# Reading a minibinder's interface with heme oxygenase

Target, heme oxygenase from Roseovarius indicus (possibly one domain of it): MSTPSLREALRAHTDAEHQALHRHAAFDGLFRGTLDVVGYRALMIRLYGFHTPLDRAIMETLAGRPAPDSGYRYAPRAPLLAQDMQALGAPGGTPPLCPGARALVTPDTIGGVLYVLEGATMGGSQIDRAAHRLLGHDGPAGRRYWAWCRAEGKHRWPLTLRHLDHLQSTGAPLPPLLHGALGTFRLLADWLAPLDLPAPIPQARRA

Starting design, a 71-residue minibinder: MKLDDFLTEEDFEEFSKKIENVENEEDLEEVLDIFLEMMIKAMFNPEARDPLDEILDKILEVIDRLKREKK

The predicted pose of the binder on its target:
């Protein structure tokens, strides 16, 4: 009988939070075709505000550490989201930034944080297709973040799992990793909650 | 291809056929409910990404077809 992997343990203990996040009204509306471009732009602005401080916290936490044998390399998300916001005509100035990222990301929690972020990146493949339909043009403008997710997510996931295997081999304890994973789901859900609004206007006005 | 223990290749094939048989908005809503459940259950399964993309492409084609038929 083998010890469960950290990936298996993280999945088992975060499943409910994971499912709740994916039922968020903005993603639901994106797939059902009831989200309009105004709602999509608002989602992308919120995601920029989420990832900007989180990218920084992650990169600062990793900067003082040896490169992992896993081959995993963190890629910041905020630059692509900034391009998407600009393409969508977002208002000028600095959008709101999510508080709490610095407190969440520590050397002990970061493995769980990355588990959630890279898992979400894999799900971005389907979101890219739904965003492509919403935007109605062939170029990547407004969906560069999702297109990156679609291109990279499957490749990045095995490297993330190897990183978790490395952490397990060095004795990293599960509770801080679980805190990082649950904390990432909860921080994002709380940050997106203002977007949990009814679709602004149905595509079919008569229904 | 290998799928999550919630999602067999037979399940994907049966669902593809169900999508092809969509004729109205009630059929579409049922298909979308099933798809979103599959997405949630297979979120962290890299082997499910390509099959889910294929299924989503079929659903998007159906949405476009139903919009054209509505004028």

The site is largely helical. The binder's helix 2 lies along target H18, Q19, H22, F31 and R32, the following loop reaches Y115 and W157, and helix 3 runs past M122, Q126, R129 and R133. All structures and outcomes here come from computational prediction and scoring of the interface, not from measurement.

Substitutions always refer to the binder. Each variant is made from, and compared with, the running best, which at first is the starting design.

## The loops and helix ends

Q: What does F44H, in the loop after helix 2, do to the design?

A: Predicted affinity decreases. Binder F44 rests against target H18, Y115, G119 and W157, whereas the histidine variant cannot be placed reliably on the target. A smaller, more polar ring probably fills this aromatic pocket less well.

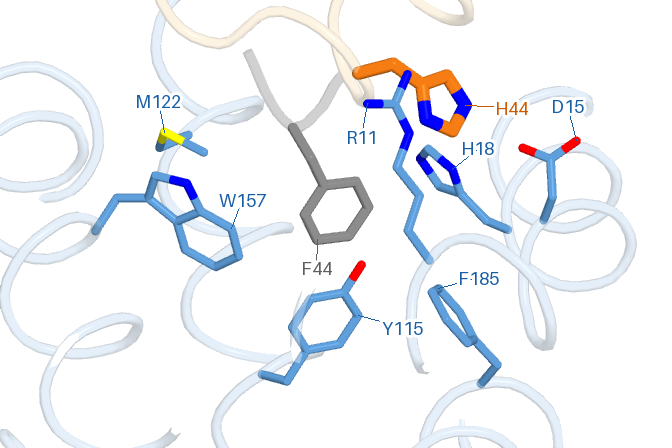
F44H is overlaid on the earlier pose near target H18, Y115 and W157, with the old side chain gray, the new one orange and target residues blue. Throughout, dashed lines are the polar contacts of just the one model drawn; the text goes by what most predictions agree on, which may be fewer bonds.

Q: How does L32D, in helix 2, fare?

A: It ranks worse. The leucine lies against target R32, and with aspartate the docking becomes uncertain. An acid beside an arginine looks attractive, but this position seems to need a nonpolar surface more than an opposite charge.

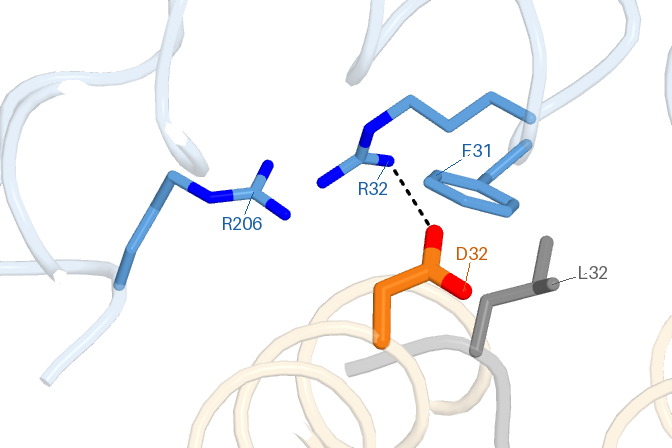
L32D is shown with target F31 and R32.

Q: What follows from P46F, at the start of helix 3?

A: Predicted affinity falls. Binder P46 nestles against target M122 and W157, and the variant yields no dependable binding mode. Phenylalanine may be too bulky here, or proline's rigidity may help shape the turn into the helix.

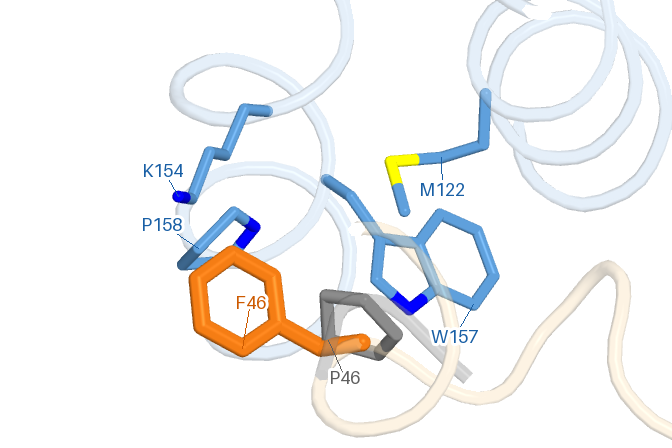
P46F appears beside target M122, K154 and W157.

Q: What is the effect of D4S, in the N-terminal loop?

A: The variant ranks worse. Binder D4 forms a salt bridge with target R11, which neutral serine cannot replace. The lost charge is a plausible cause, although the new complex is too uncertain to inspect.

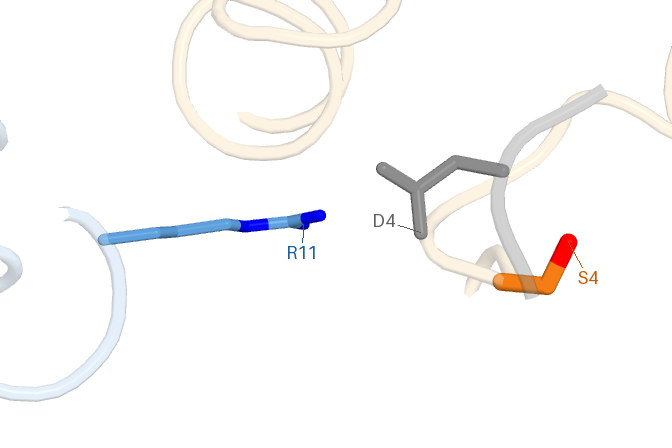
D4S is overlaid on the earlier pose next to target R11.

## Helix 2 and its neighbors

Q: How does M39H, in helix 2, compare?

A: Predicted affinity increases, and this becomes the running best. Methionine touches target F31 and Q126. Histidine keeps both, reaches G123 and hydrogen-bonds to Q126. A ring that can both pack and make polar bonds appears to suit this mixed surface.

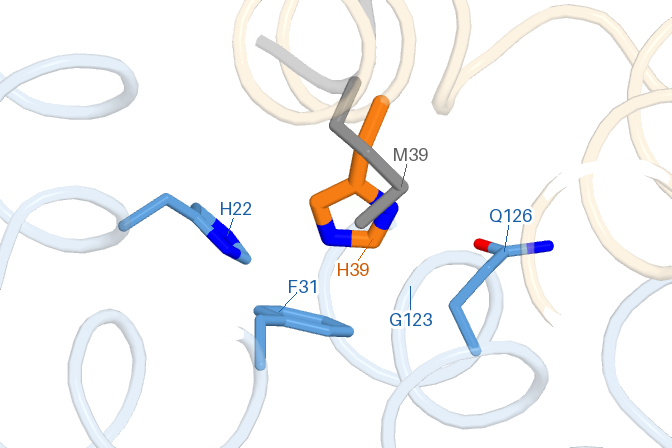
M39H is shown among target H22, F31, G123 and Q126.

Q: What happens with L36S+D53N, spanning helices 2 and 3?

A: The pair ranks far worse. In the running best, L36 leans on target F31, while D53 hydrogen-bonds to target S125 and Q126 and pairs with R150. The variant has no trustworthy placement. Serine gives up bulk and asparagine gives up charge, and either loss could be responsible.

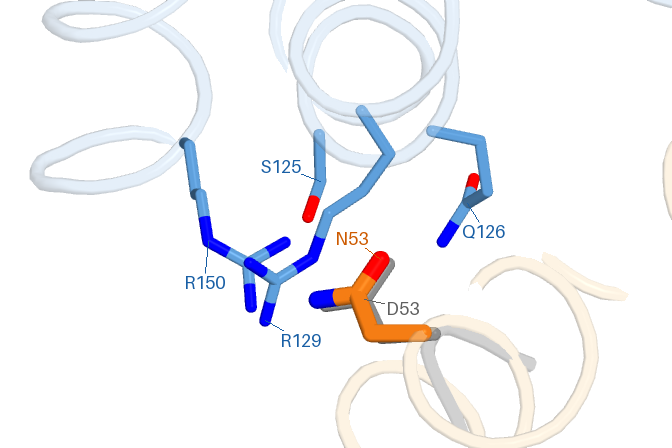
D53N is overlaid on the earlier pose with target S125, Q126, R129 and R150.

Q: And L36R by itself?

A: It ranks better and is carried forward. Arginine leaves target F31, lies along H22 and R23, and forms a salt bridge with D28. Binder H39 also gains contact with target H22 and a hydrogen bond to the G123 backbone, though binder D33 loses its bridge to target R32. Reaching an acidic partner probably outweighs the packing given up.

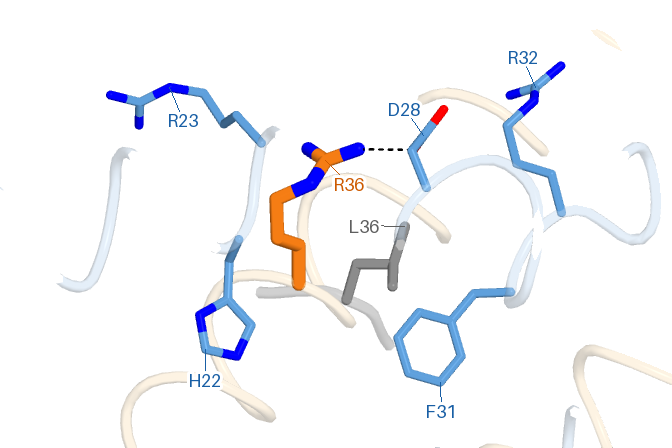
L36R is shown with target H22, R23, D28 and F31.

Q: What comes of E29L+F35Y, both in helix 2?

A: Predicted affinity drops sharply. Binder E29 pairs with target R32, and F35 packs against target F31 and Q126. With both replaced, the prediction settles on no clear arrangement. Leucine cannot make the salt bridge, and tyrosine's hydroxyl may fit poorly, but their effects cannot be separated.

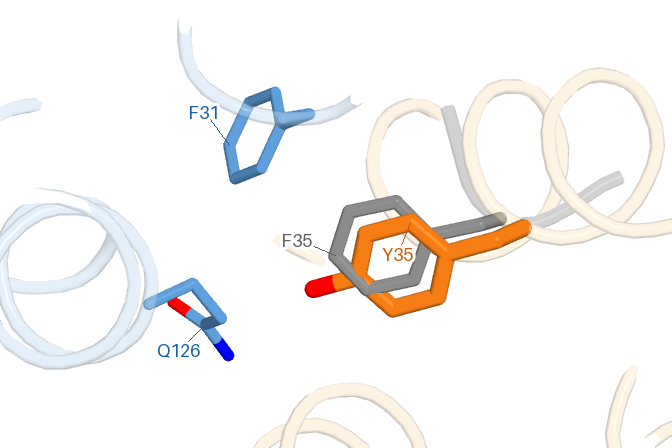
F35Y appears next to target F31 and Q126.

Q: How does F35M do alone?

A: It ranks far worse. Methionine keeps contact with target Q126 but loses F31. Neighboring binder H39 also loses target F31, along with its bond to the G123 backbone, and new contacts from binder L60 and K67 do not compensate. The phenyl ring probably both packs against F31 and helps seat its neighbor.

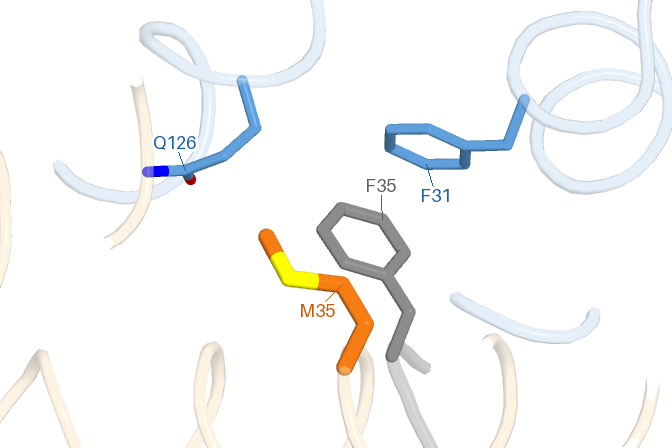
F35M is shown with target F31 and Q126.

## Around the turn between helices 2 and 3

Q: What does H39M+R49Y, on either side of the turn, bring?

A: Predicted affinity decreases. Restoring methionine removes the hydrogen bonds to target G123 and Q126. Tyrosine ends the like-charge encounter of binder R49 with target K154 and bonds to the M122 backbone, but gives up links to S125, Q126 and R150. The result agrees with the earlier gain from M39H, so it need not count against tyrosine.

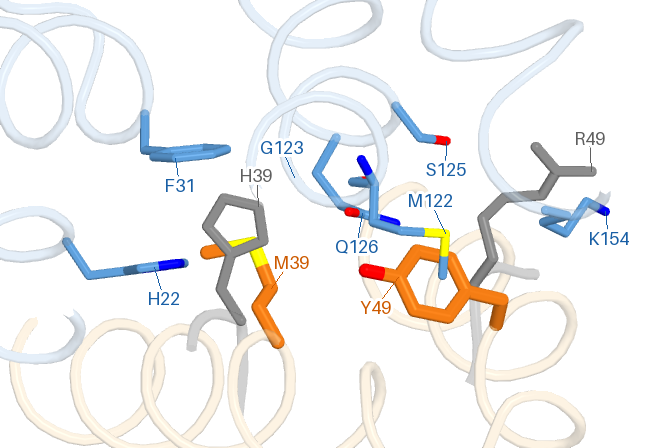
H39M+R49Y is shown with target F31, M122, G123, Q126 and K154.

Q: Where does F44Y+L56T, in the loop and helix 3, rank?

A: It ranks better, and both substitutions join the running best. Tyrosine hydrogen-bonds to target H18 and stays against R11, while packing on Y115 and W157 passes to binder M43. Threonine trades target F31 for R129 and keeps Q126. Both add a hydroxyl near polar target groups, which may help, but neither can be credited alone.

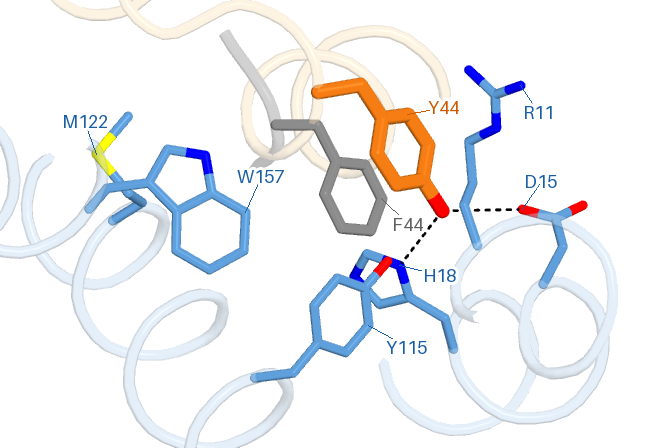
F44Y appears among target R11, H18, Y115 and W157.

## The patch around target F31 and R32

Q: What is the result of I63R, late in helix 3?

A: Predicted affinity rises, and the arginine is kept. Isoleucine only packs against target R32. Arginine retains that contact, adds G33 and hydrogen-bonds to the backbone of target L30 and F31, where a helix ends. Free carbonyls at a helix end are natural partners for arginine, which likely explains the gain. Binder E61 also picks up a salt bridge with target R133.

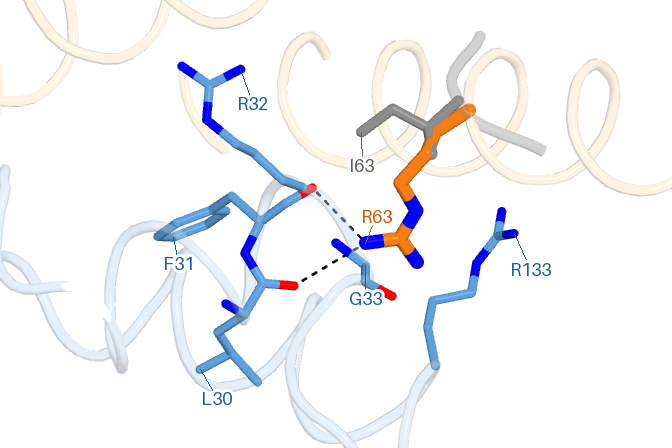
I63R is shown with target L30, F31, R32 and G33.

Q: How does D5K+E29N+L32F+I40F, in the N-terminal loop and helix 2, perform?

A: The variant ranks better and becomes the running best. Position 5 has no lasting contact before or after. Binder N29 replaces the salt bridge to target R32 with a hydrogen bond from its own backbone. Binder F32, like the leucine, covers target F31 and R32. Binder F40 keeps target H18, Q19 and H22 and extends to D15, while binder E37 gains a bond to Q19. Broader aromatic packing is a plausible reason, though no substitution is isolated.

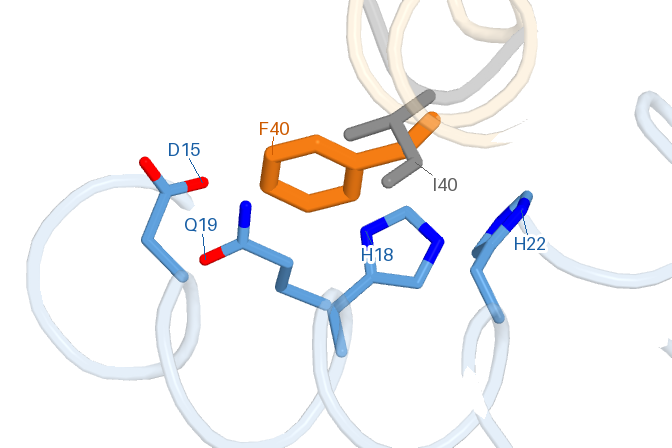
I40F is shown against target D15, H18, Q19 and H22.

Q: What about F32W+L60G, in helices 2 and 3?

A: Predicted affinity goes down. Tryptophan meets the same partners as phenylalanine, target F31 and R32. Binder L60 lies across target R129, A130 and R133, whereas glycine only grazes R133. Losing that packing, and putting flexible glycine in a helix, seems the likelier cost. Tryptophan may contribute too, since nearby binder H39 loses target F31.

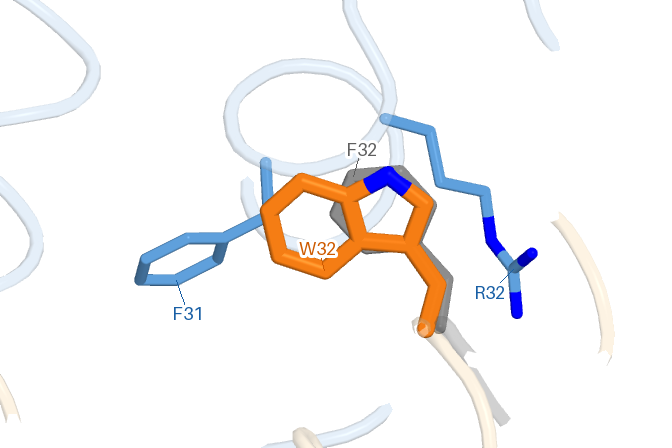
F32W appears beside target F31 and R32.

## Along both helical faces

Q: What does M43Q, at the end of helix 2, change?

A: Predicted affinity is about the same, so methionine stays. Glutamine keeps the packing on target H18 and G123, adds M122, and hydrogen-bonds to H18, H22 and the G119 backbone. Binder H39 loses its packing on G123. The new bonds may only repay the cost of taking an amide out of water.

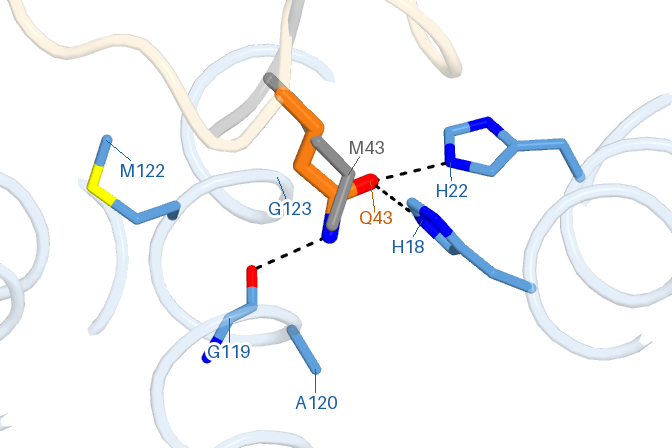
M43Q is shown among target H18, H22, G119, M122 and G123.

Q: How does E61D, in helix 3, compare?

A: It ranks about level, and glutamate is retained. Either acid forms a salt bridge with target R133, and in the variant binder D57 engages R133 as well. The flexible arginine can apparently accommodate either side-chain length.

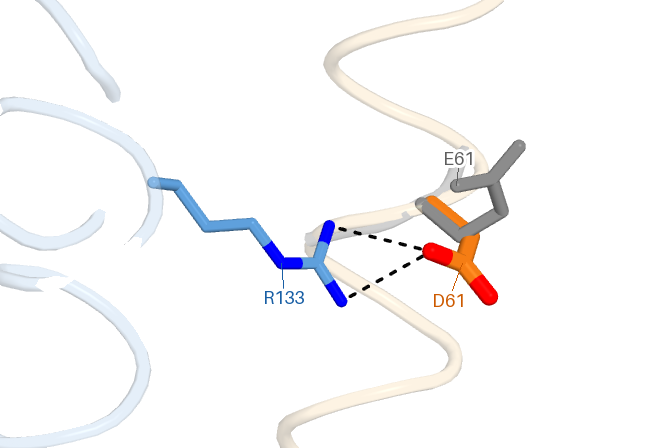
E61D is shown with target R133.

Q: What happens with L52F+T56V, both in helix 3?

A: The pair ranks worse. Position 52 still touches target Q126, and position 56 still touches Q126 and R129, so the direct contacts do not explain the result. Elsewhere, binder N29 and K41 lose backbone hydrogen bonds to target R32 and R11, while binder D50 gains a bridge to K154. Added bulk or the missing hydroxyl may shift the fit.

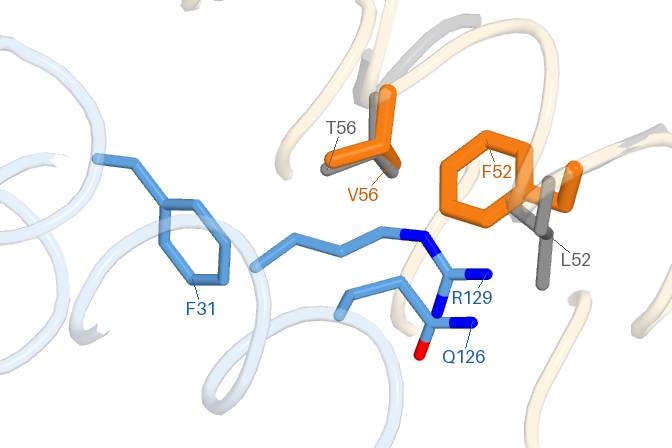
L52F+T56V appears with target F31, Q126 and R129.

Q: What is the outcome of D33Y+R36I+F40K+Y44F, along helix 2 and the following loop?

A: Predicted affinity decreases. Binder Y33 and I36 forfeit salt bridges to target R32 and D28, respectively. Binder F44 loses the hydrogen bond to target H18 and its contacts with G119 and W157. Binder K40 gains a salt bridge to target D15 and a hydrogen bond to Q19. The losses seem to outweigh these gains, but the blame cannot be assigned to one substitution.

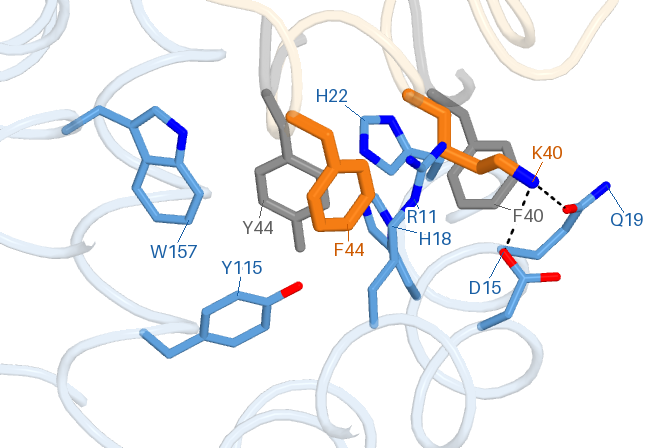
F40K+Y44F is shown with target R11, D15, H18, Q19, H22 and W157.

## The complete interface

The overall best design carries D5K+E29N+L32F+L36R+M39H+I40F+F44Y+L56T+I63R. It ranks far better than the start, and its interface is predicted with confidence.

Its sequence: MKLDKFLTEEDFEEFSKKIENVENEEDLNEVFDIFREMHFKAMYNPEARDPLDEITDKILEVRDRLKREKK

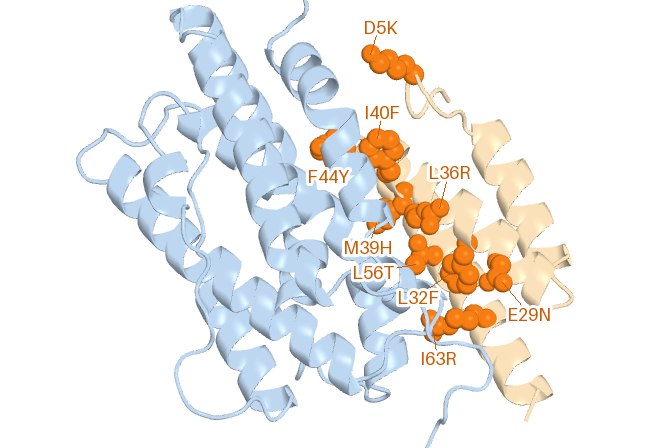
The whole final complex is shown with the target pale blue, the binder pale orange and side chains that differ from the start as orange spheres.

## What this target wants from a binder

The predictions favor a packed core on helix 2 and the turn after it. Phenylalanine at binder position 35 serves target F31, position 32 suits a nonpolar side chain, and histidine at 39 combines packing with hydrogen bonds to target G123 and Q126. Position 44 favors a six-membered aromatic ring near target H18 and W157, with proline at 46. F32, F40, Y44 and T56 belong to the best design, but each arrives with other substitutions, so its own value is uncertain.

Around that core, the predictions favor arginines with specific partners: position 36 reaching target D28, and position 63 reaching the backbone of target L30 and F31. Binder acids at 33, 53, 57 and 61 face target R32, R129 and R133, and binder L60 packs beside the latter two. There is latitude for methionine or glutamine at 43 and for either acid at 61.

The predictions argue against serine at 4, aspartate at 32, methionine at 35, histidine at 44 and phenylalanine at 46. Combined variants also suggest caution about shrinking 36 or 60 and neutralizing 53. Extra hydrogen bonds alone do not assure higher predicted affinity, and the favored designs add polar partners while keeping the aromatic core in place.